The target is a DUF1064 domain-containing protein from Alphaproteobacteria, and the binder is an antibody Fv with a heavy and a light variable domain. Residues are numbered sequentially along each chain as shown, not by an antibody scheme.

Target sequence: MAGDKRRVRGTKKTAVGGITFDSKREAERWGQLKFLEQGGEIRNLQRQVPVGLVGWGGPILTPTGRPMKAVIDFVYEDKRLNWATVYEDAKGHETDVSKMKRAILSAQGIEVVLS

Starting design, heavy and light chains: VH: QVQLQESGPGLVKPSETLSLTCTVSGYSISSGYFWGWIRQPPGKGLEWIGSIFSSGSTYYNPSLKTRVTISVDTSKNQFSLKLSSVTAADTAVYYCARVGRFTESSPYKIIFGADIWGQGTMVTVSS VL: QSALTQPPSASGSPGQSVTISCTGTSSDVGGFDFVSWYQQHPGKAPKLMIYEVSKRPSGVPDRFSGSKSGNTASLTVSGLQAEDEADYYCSSISTNLVWVFGGGTKLTVL

Everything reported here, structures and rankings alike, is computed by a model and not measured.

In the modelled complex, the starting design sits mainly on a helical stretch of the target running from Lys24 to Gly39, and reaches neighbouring loops and strands. The heavy chain covers the far end of that stretch. In CDR-H2, Phe53 and Tyr59 lie against target Phe35, Ser55 hydrogen-bonds to the backbone of Gly39, and Tyr59 also hydrogen-bonds to Gln38. The long CDR-H3 spreads wider: Phe102 meets Leu36 and Arg80, Ile110 meets Phe35 and Leu36, Phe112 touches Phe35, and Pro107 reaches the strand residues Glu88, Val113 and Ser115. The light chain takes the near end. Its CDR-L1 residue Phe32 rests among Val16, Ala27, Glu28 and Gly31, while Asp33 forms a salt bridge with Lys24. In CDR-L3, Leu97 contacts Gly31 and Phe35.

This starting design is the first reference. Each design below changes the current reference by one mutation and is compared with it.

## Design 1: serine in place of light Leu97

The mutation is predicted to be harmless, with no real gain or loss, and the reference stays as it was. Leu97, in CDR-L3, makes nonpolar contact with target Gly31 and Phe35. Ser97 keeps Phe35, gives up Gly31, and gains contact and hydrogen bonds with Gln38, one of them through its own backbone. Elsewhere, light Asp33 and Phe34 lose contacts to Glu28. The new polar contacts with Gln38 may roughly offset the lost nonpolar surface.

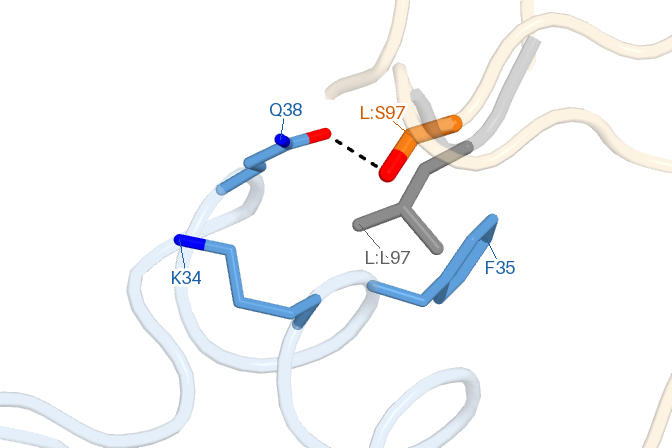
Serine in place of light Leu97, with the old side chain in gray, the new one in orange and target residues Lys34, Phe35 and Gln38 in blue. Each close-up shows one of several predicted models, with close polar atoms joined by dashes; the text counts only contacts that most of the models share.

## Design 2: tryptophan in place of heavy Tyr59

This design ranks better than the reference and replaces it. In CDR-H2, Tyr59 lies against target Phe35 and Gln38 and hydrogen-bonds to Gln38. Trp59 gives up that bond, but its side chain hydrogen-bonds to the backbone of Phe35, and it contacts Phe35, Gly39 and Glu41. Nearby, heavy Ser57 also gains a hydrogen bond to Glu41. The larger aromatic surface of tryptophan probably suits this patch around Phe35.

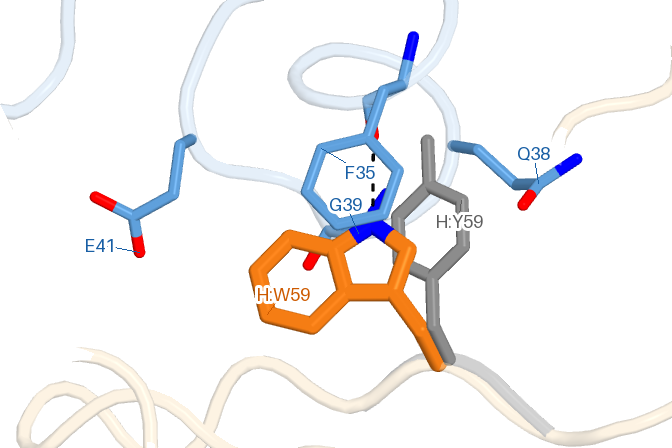
Tryptophan in place of heavy Tyr59, shown with target residues Phe35, Gln38, Gly39 and Glu41.

## Design 3: tyrosine in place of heavy Phe102

The predicted effect is neutral, so the reference, now carrying heavy Trp59, is kept. Phe102 belongs to CDR-H3 and contacts target Leu36 and Arg80. Tyr102 holds both contacts, and its added hydroxyl comes with a hydrogen bond to Glu41. That extra bond brings no predicted benefit. The ring, common to both residues, seems to supply most of what this position offers.

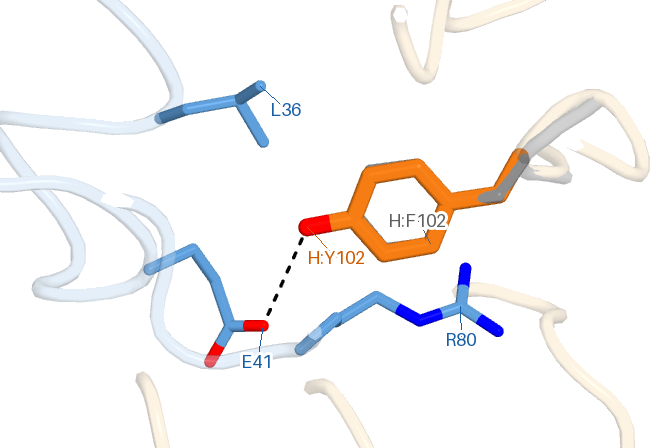
Tyrosine in place of heavy Phe102, shown with target residues Leu36, Glu41 and Arg80.

## Design 4: proline in place of heavy Lys109

The predicted effect is positive, and this design becomes the reference. Lys109, in CDR-H3, contacts target Ser115 but places its positive charge near that of Arg25. Pro109 has no charge and only grazes Arg29, Gln32 and Ser115. Its neighbours shift: Phe34 now meets Leu36, Phe53 meets Arg80, and the backbone hydrogen bond to Arg29 passes from Tyr108 to Pro107. Tyr108 loses Leu81, and light Phe32 loses Glu28. Relief of the repulsion with Arg25 may be part of the gain, though the rearranged neighbours could matter as much.

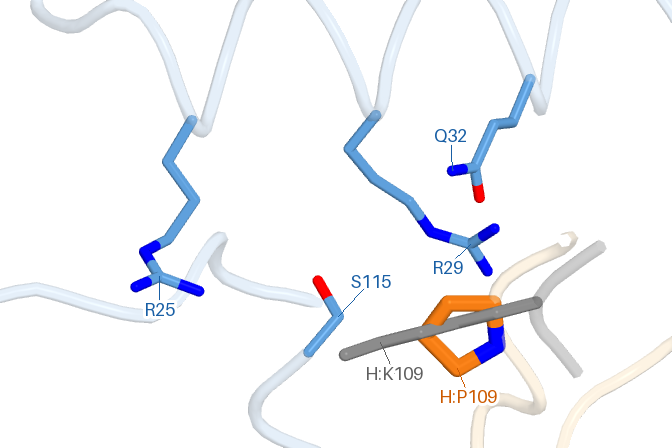
Proline in place of heavy Lys109, shown with target residues Arg25, Arg29, Gln32 and Ser115.

## Design 5: valine in place of heavy Phe112

Measured against the reference, which now has heavy Trp59 and Pro109, this design ranks worse and is not carried forward. Phe112 sits late in CDR-H3 with its ring against target Phe35. Val112 keeps no steady contact with the target, and nearby Ile110 loses Leu36. Valine is smaller and not aromatic, so it probably cannot fill the space beside Phe35.

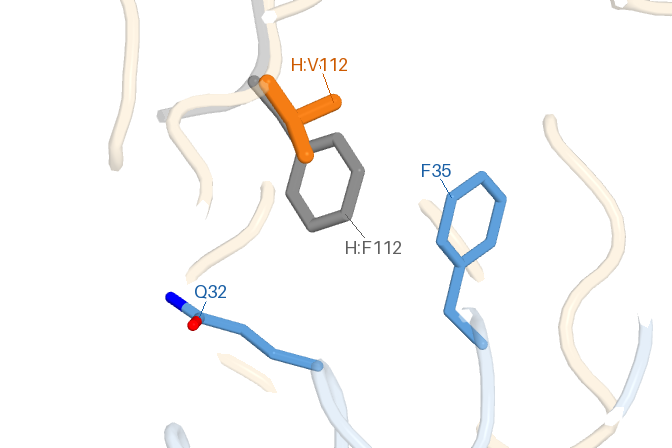
Valine in place of heavy Phe112, shown with target residues Gln32 and Phe35.

## Design 6: alanine in place of heavy Ser57

The mutation is predicted to be harmless, and the reference does not change. In CDR-H2, Ser57 contacts target Gly39 and Glu41 and hydrogen-bonds to both, to Gly39 at its backbone. Ala57 cannot make side-chain hydrogen bonds, yet it stays against the same two residues. These bonds therefore appear to add little to predicted binding, perhaps because polar groups at such an edge can be satisfied by water instead.

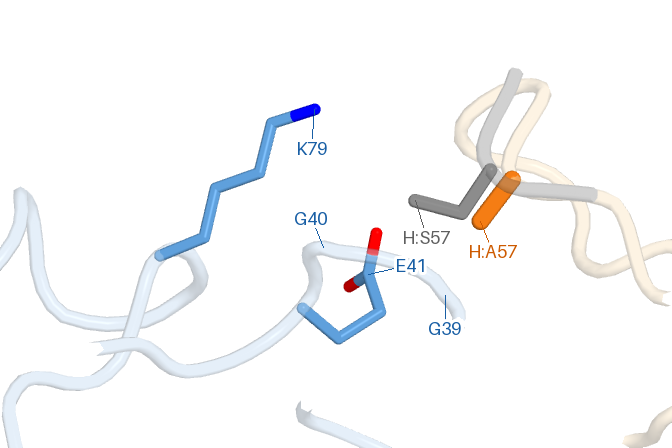
Alanine in place of heavy Ser57, shown with target residues Gly39, Gly40, Glu41 and Lys79.

## Design 7: tyrosine in place of heavy Pro109

This design ranks far worse, and the reference keeps Pro109. Tyr109 makes more contacts of its own than proline does: it touches target Arg25, Arg29 and Ser115 and hydrogen-bonds to Arg25. Around it, however, Pro107 loses its backbone hydrogen bond to Arg29, which returns to Tyr108, and light Phe32 and Phe34 lose Trp30 and Gly31. Tyrosine is as uncharged as proline, so absence of charge is not enough here. Proline's compact, rigid shape may matter, but the contacts do not settle the question.

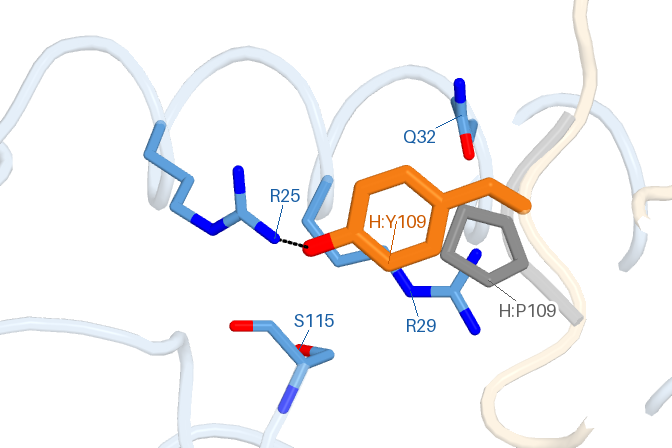
Tyrosine in place of heavy Pro109, shown with target residues Arg25, Arg29, Gln32 and Ser115.

## Design 8: lysine in place of heavy Trp59

The mutation is predicted to be very harmful, and it is dropped. Trp59 lies on target Phe35, Gln38 and Gly39 and hydrogen-bonds to the backbone of Phe35. With Lys59 the model no longer places the binder with confidence, so no new contacts can be read. Lysine has no aromatic ring, and its flexible, charged chain is likely a poor substitute beside Phe35.

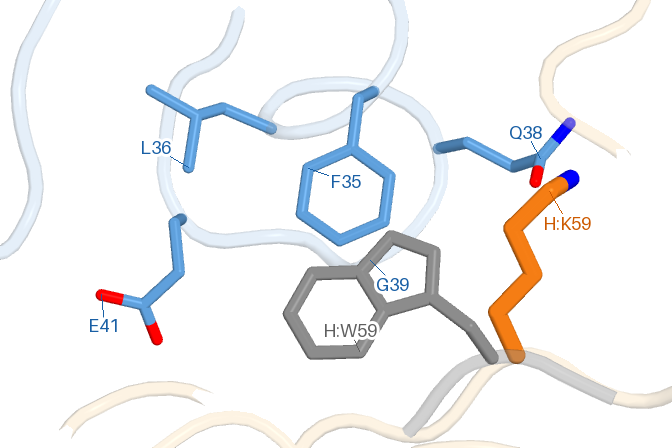
Lysine in place of heavy Trp59, laid onto the reference pose with target residues Phe35, Leu36, Gln38, Gly39 and Glu41.

## Design 9: lysine in place of heavy Phe34

The predicted effect is strongly negative, and the reference stands. Phe34, in CDR-H1, rests against target Phe35 and Leu36. Lys34 still touches Phe35 but loses Leu36, while Phe53 and Phe102 both lose Arg80. Tyr108 picks up Leu36 and a backbone hydrogen bond to Arg29, without making up the difference. A charged side chain probably pays a cost for sitting against these two nonpolar residues.

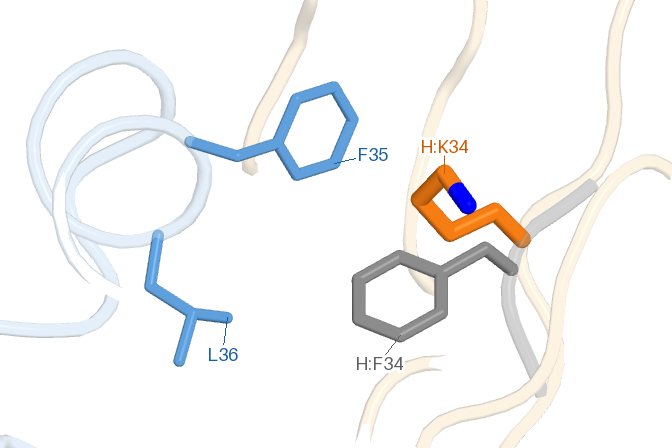
Lysine in place of heavy Phe34, shown with target residues Phe35 and Leu36.

## Design 10: phenylalanine in place of light Leu97

This design ranks worse, and Leu97 is retained. In the current reference, Leu97 contacts target Lys34, Phe35 and Gln38. Phe97 keeps all three and adds Gly31, but light Phe32 loses Trp30 and light Thr95 loses Gly17. The bulkier ring may crowd its light-chain neighbours, which would fit with the smaller serine having been tolerated at this position.

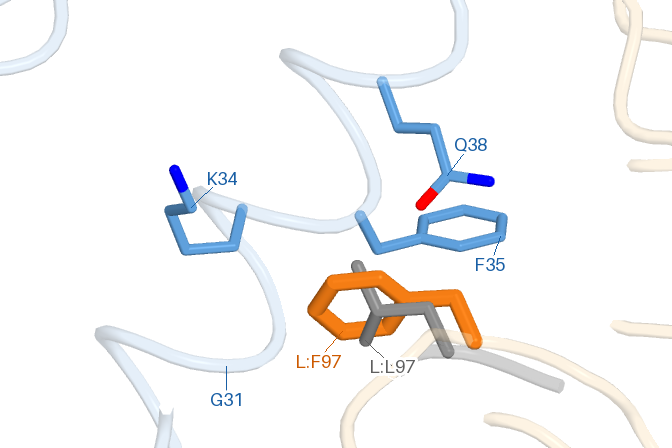
Phenylalanine in place of light Leu97, shown with target residues Gly31, Lys34, Phe35 and Gln38.

## Design 11: isoleucine in place of heavy Thr58

No meaningful change is predicted, and the reference remains. Thr58, in CDR-H2, only grazes target Gly39, and Ile58 does the same. Light Asn96 gains a backbone hydrogen bond to Gln38, with no visible benefit. With so little contact before or after, the side chain here probably has little influence.

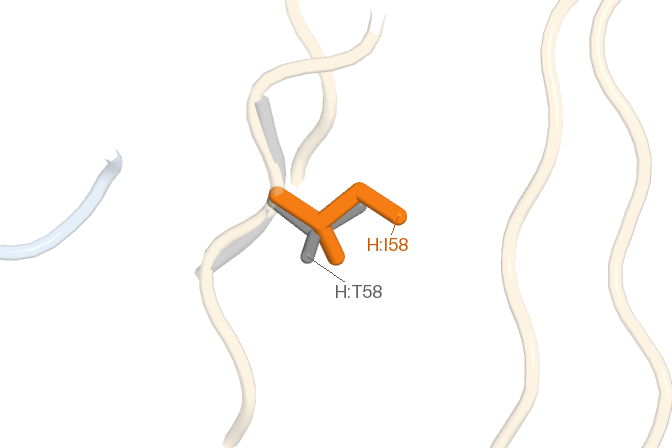
Isoleucine in place of heavy Thr58, where no target residue is close enough to be drawn.

## Design 12: glycine in place of light Phe32

The mutation is predicted to be very harmful, and Phe32 stays in the reference. This CDR-L1 side chain rests among target Val16, Ala27, Trp30 and Gly31. Gly32 leaves only a slight touch on Glu28, and light Phe34 and Thr95 lose Gly31 and Gly17. Removing the whole aromatic side chain likely strips away much of the light chain's nonpolar contact.

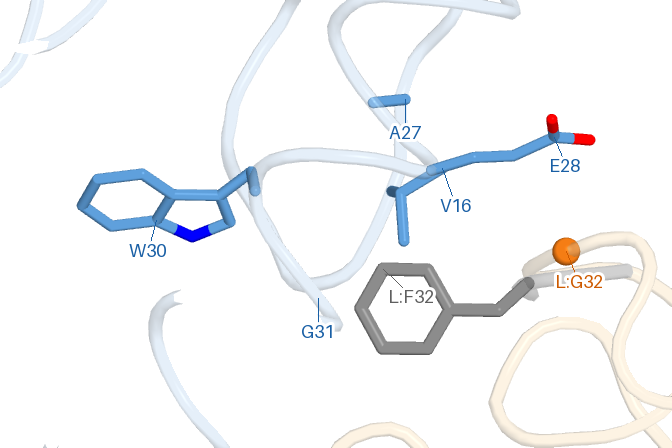
Glycine in place of light Phe32, shown with target residues Val16, Ala27, Glu28, Trp30 and Gly31.

## Design 13: valine in place of heavy Ser106

This design ranks level with the reference, which is left unchanged. Ser106, in CDR-H3, lightly touches target Val113 and Leu114. Val106 settles more firmly against Val113, a nonpolar match that sounds favourable, yet no gain is predicted. The contacts do not show why.

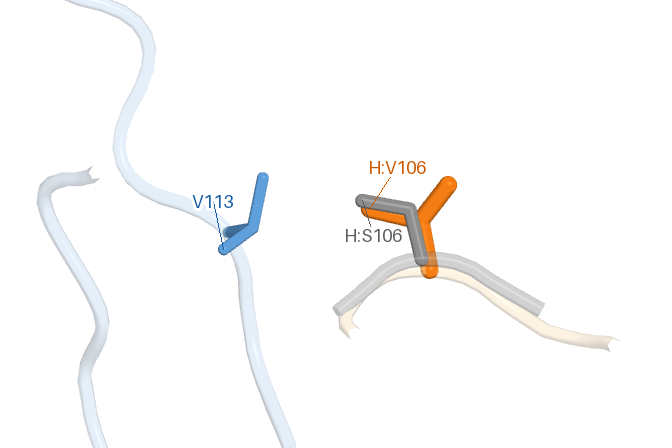
Valine in place of heavy Ser106, shown with target residue Val113.

## Design 14: threonine in place of heavy Ser57

The predicted effect is again neutral at this position, and the reference is kept. Thr57 holds its contacts with target Gly39 and Glu41 and its hydrogen bond to Glu41, but loses the one to the backbone of Gly39. Trp59 trades Gln38 for Glu41, and Ile110 loses Phe35. Like alanine, threonine is small enough to fit, which suggests a tolerant site.

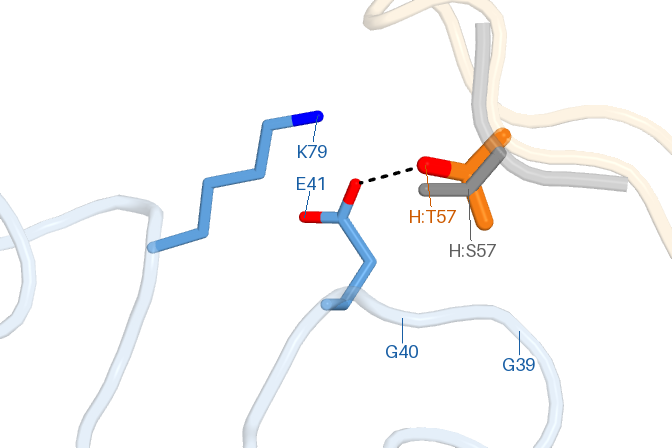
Threonine in place of heavy Ser57, shown with target residues Gly39, Gly40, Glu41 and Lys79.

## The final design

The best design overall is the last reference, which differs from the start by heavy Trp59 and heavy Pro109. It is predicted to rank far better than the starting design, and each mutation ranked better when it was introduced.

Final design, heavy and light chains: VH: QVQLQESGPGLVKPSETLSLTCTVSGYSISSGYFWGWIRQPPGKGLEWIGSIFSSGSTWYNPSLKTRVTISVDTSKNQFSLKLSSVTAADTAVYYCARVGRFTESSPYPIIFGADIWGQGTMVTVSS VL: QSALTQPPSASGSPGQSVTISCTGTSSDVGGFDFVSWYQQHPGKAPKLMIYEVSKRPSGVPDRFSGSKSGNTASLTVSGLQAEDEADYYCSSISTNLVWVFGGGTKLTVL

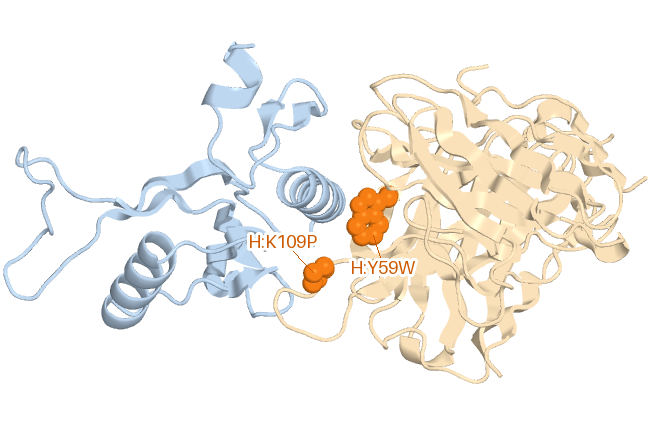
The whole final complex, with the target in pale blue, the binder in pale orange and the side chains that differ from the start as orange spheres.

## What this target wants from a binder

The predictions favor aromatic side chains around target Phe35 and Leu36. At heavy 59, tryptophan ranks above tyrosine, and lysine fails badly. Heavy 34 favors phenylalanine over lysine, and heavy 112 favors phenylalanine over valine. At heavy 102, phenylalanine and tyrosine serve equally well. On the light chain, Phe32 appears essential to the contact with Val16, Ala27, Trp30 and Gly31, at least when the alternative is glycine.

Heavy 109 favors proline over both lysine and tyrosine. Avoiding positive charge near Arg25 is sensible, but tyrosine's poor showing means that neutrality alone does not suffice, and added contacts there are no guide to rank. Light 97 accepts leucine or serine, while phenylalanine looks too large. Heavy 57, 58 and 106 tolerate the small or medium-sized changes tried, so they offer freedom more than improvement.

Two cautions follow. An extra hydrogen bond at the edge, such as Tyr102 to Glu41, need not improve predicted binding. Lysine in place of an aromatic residue facing Phe35 is best avoided. Whether any of these designs really binds remains unknown.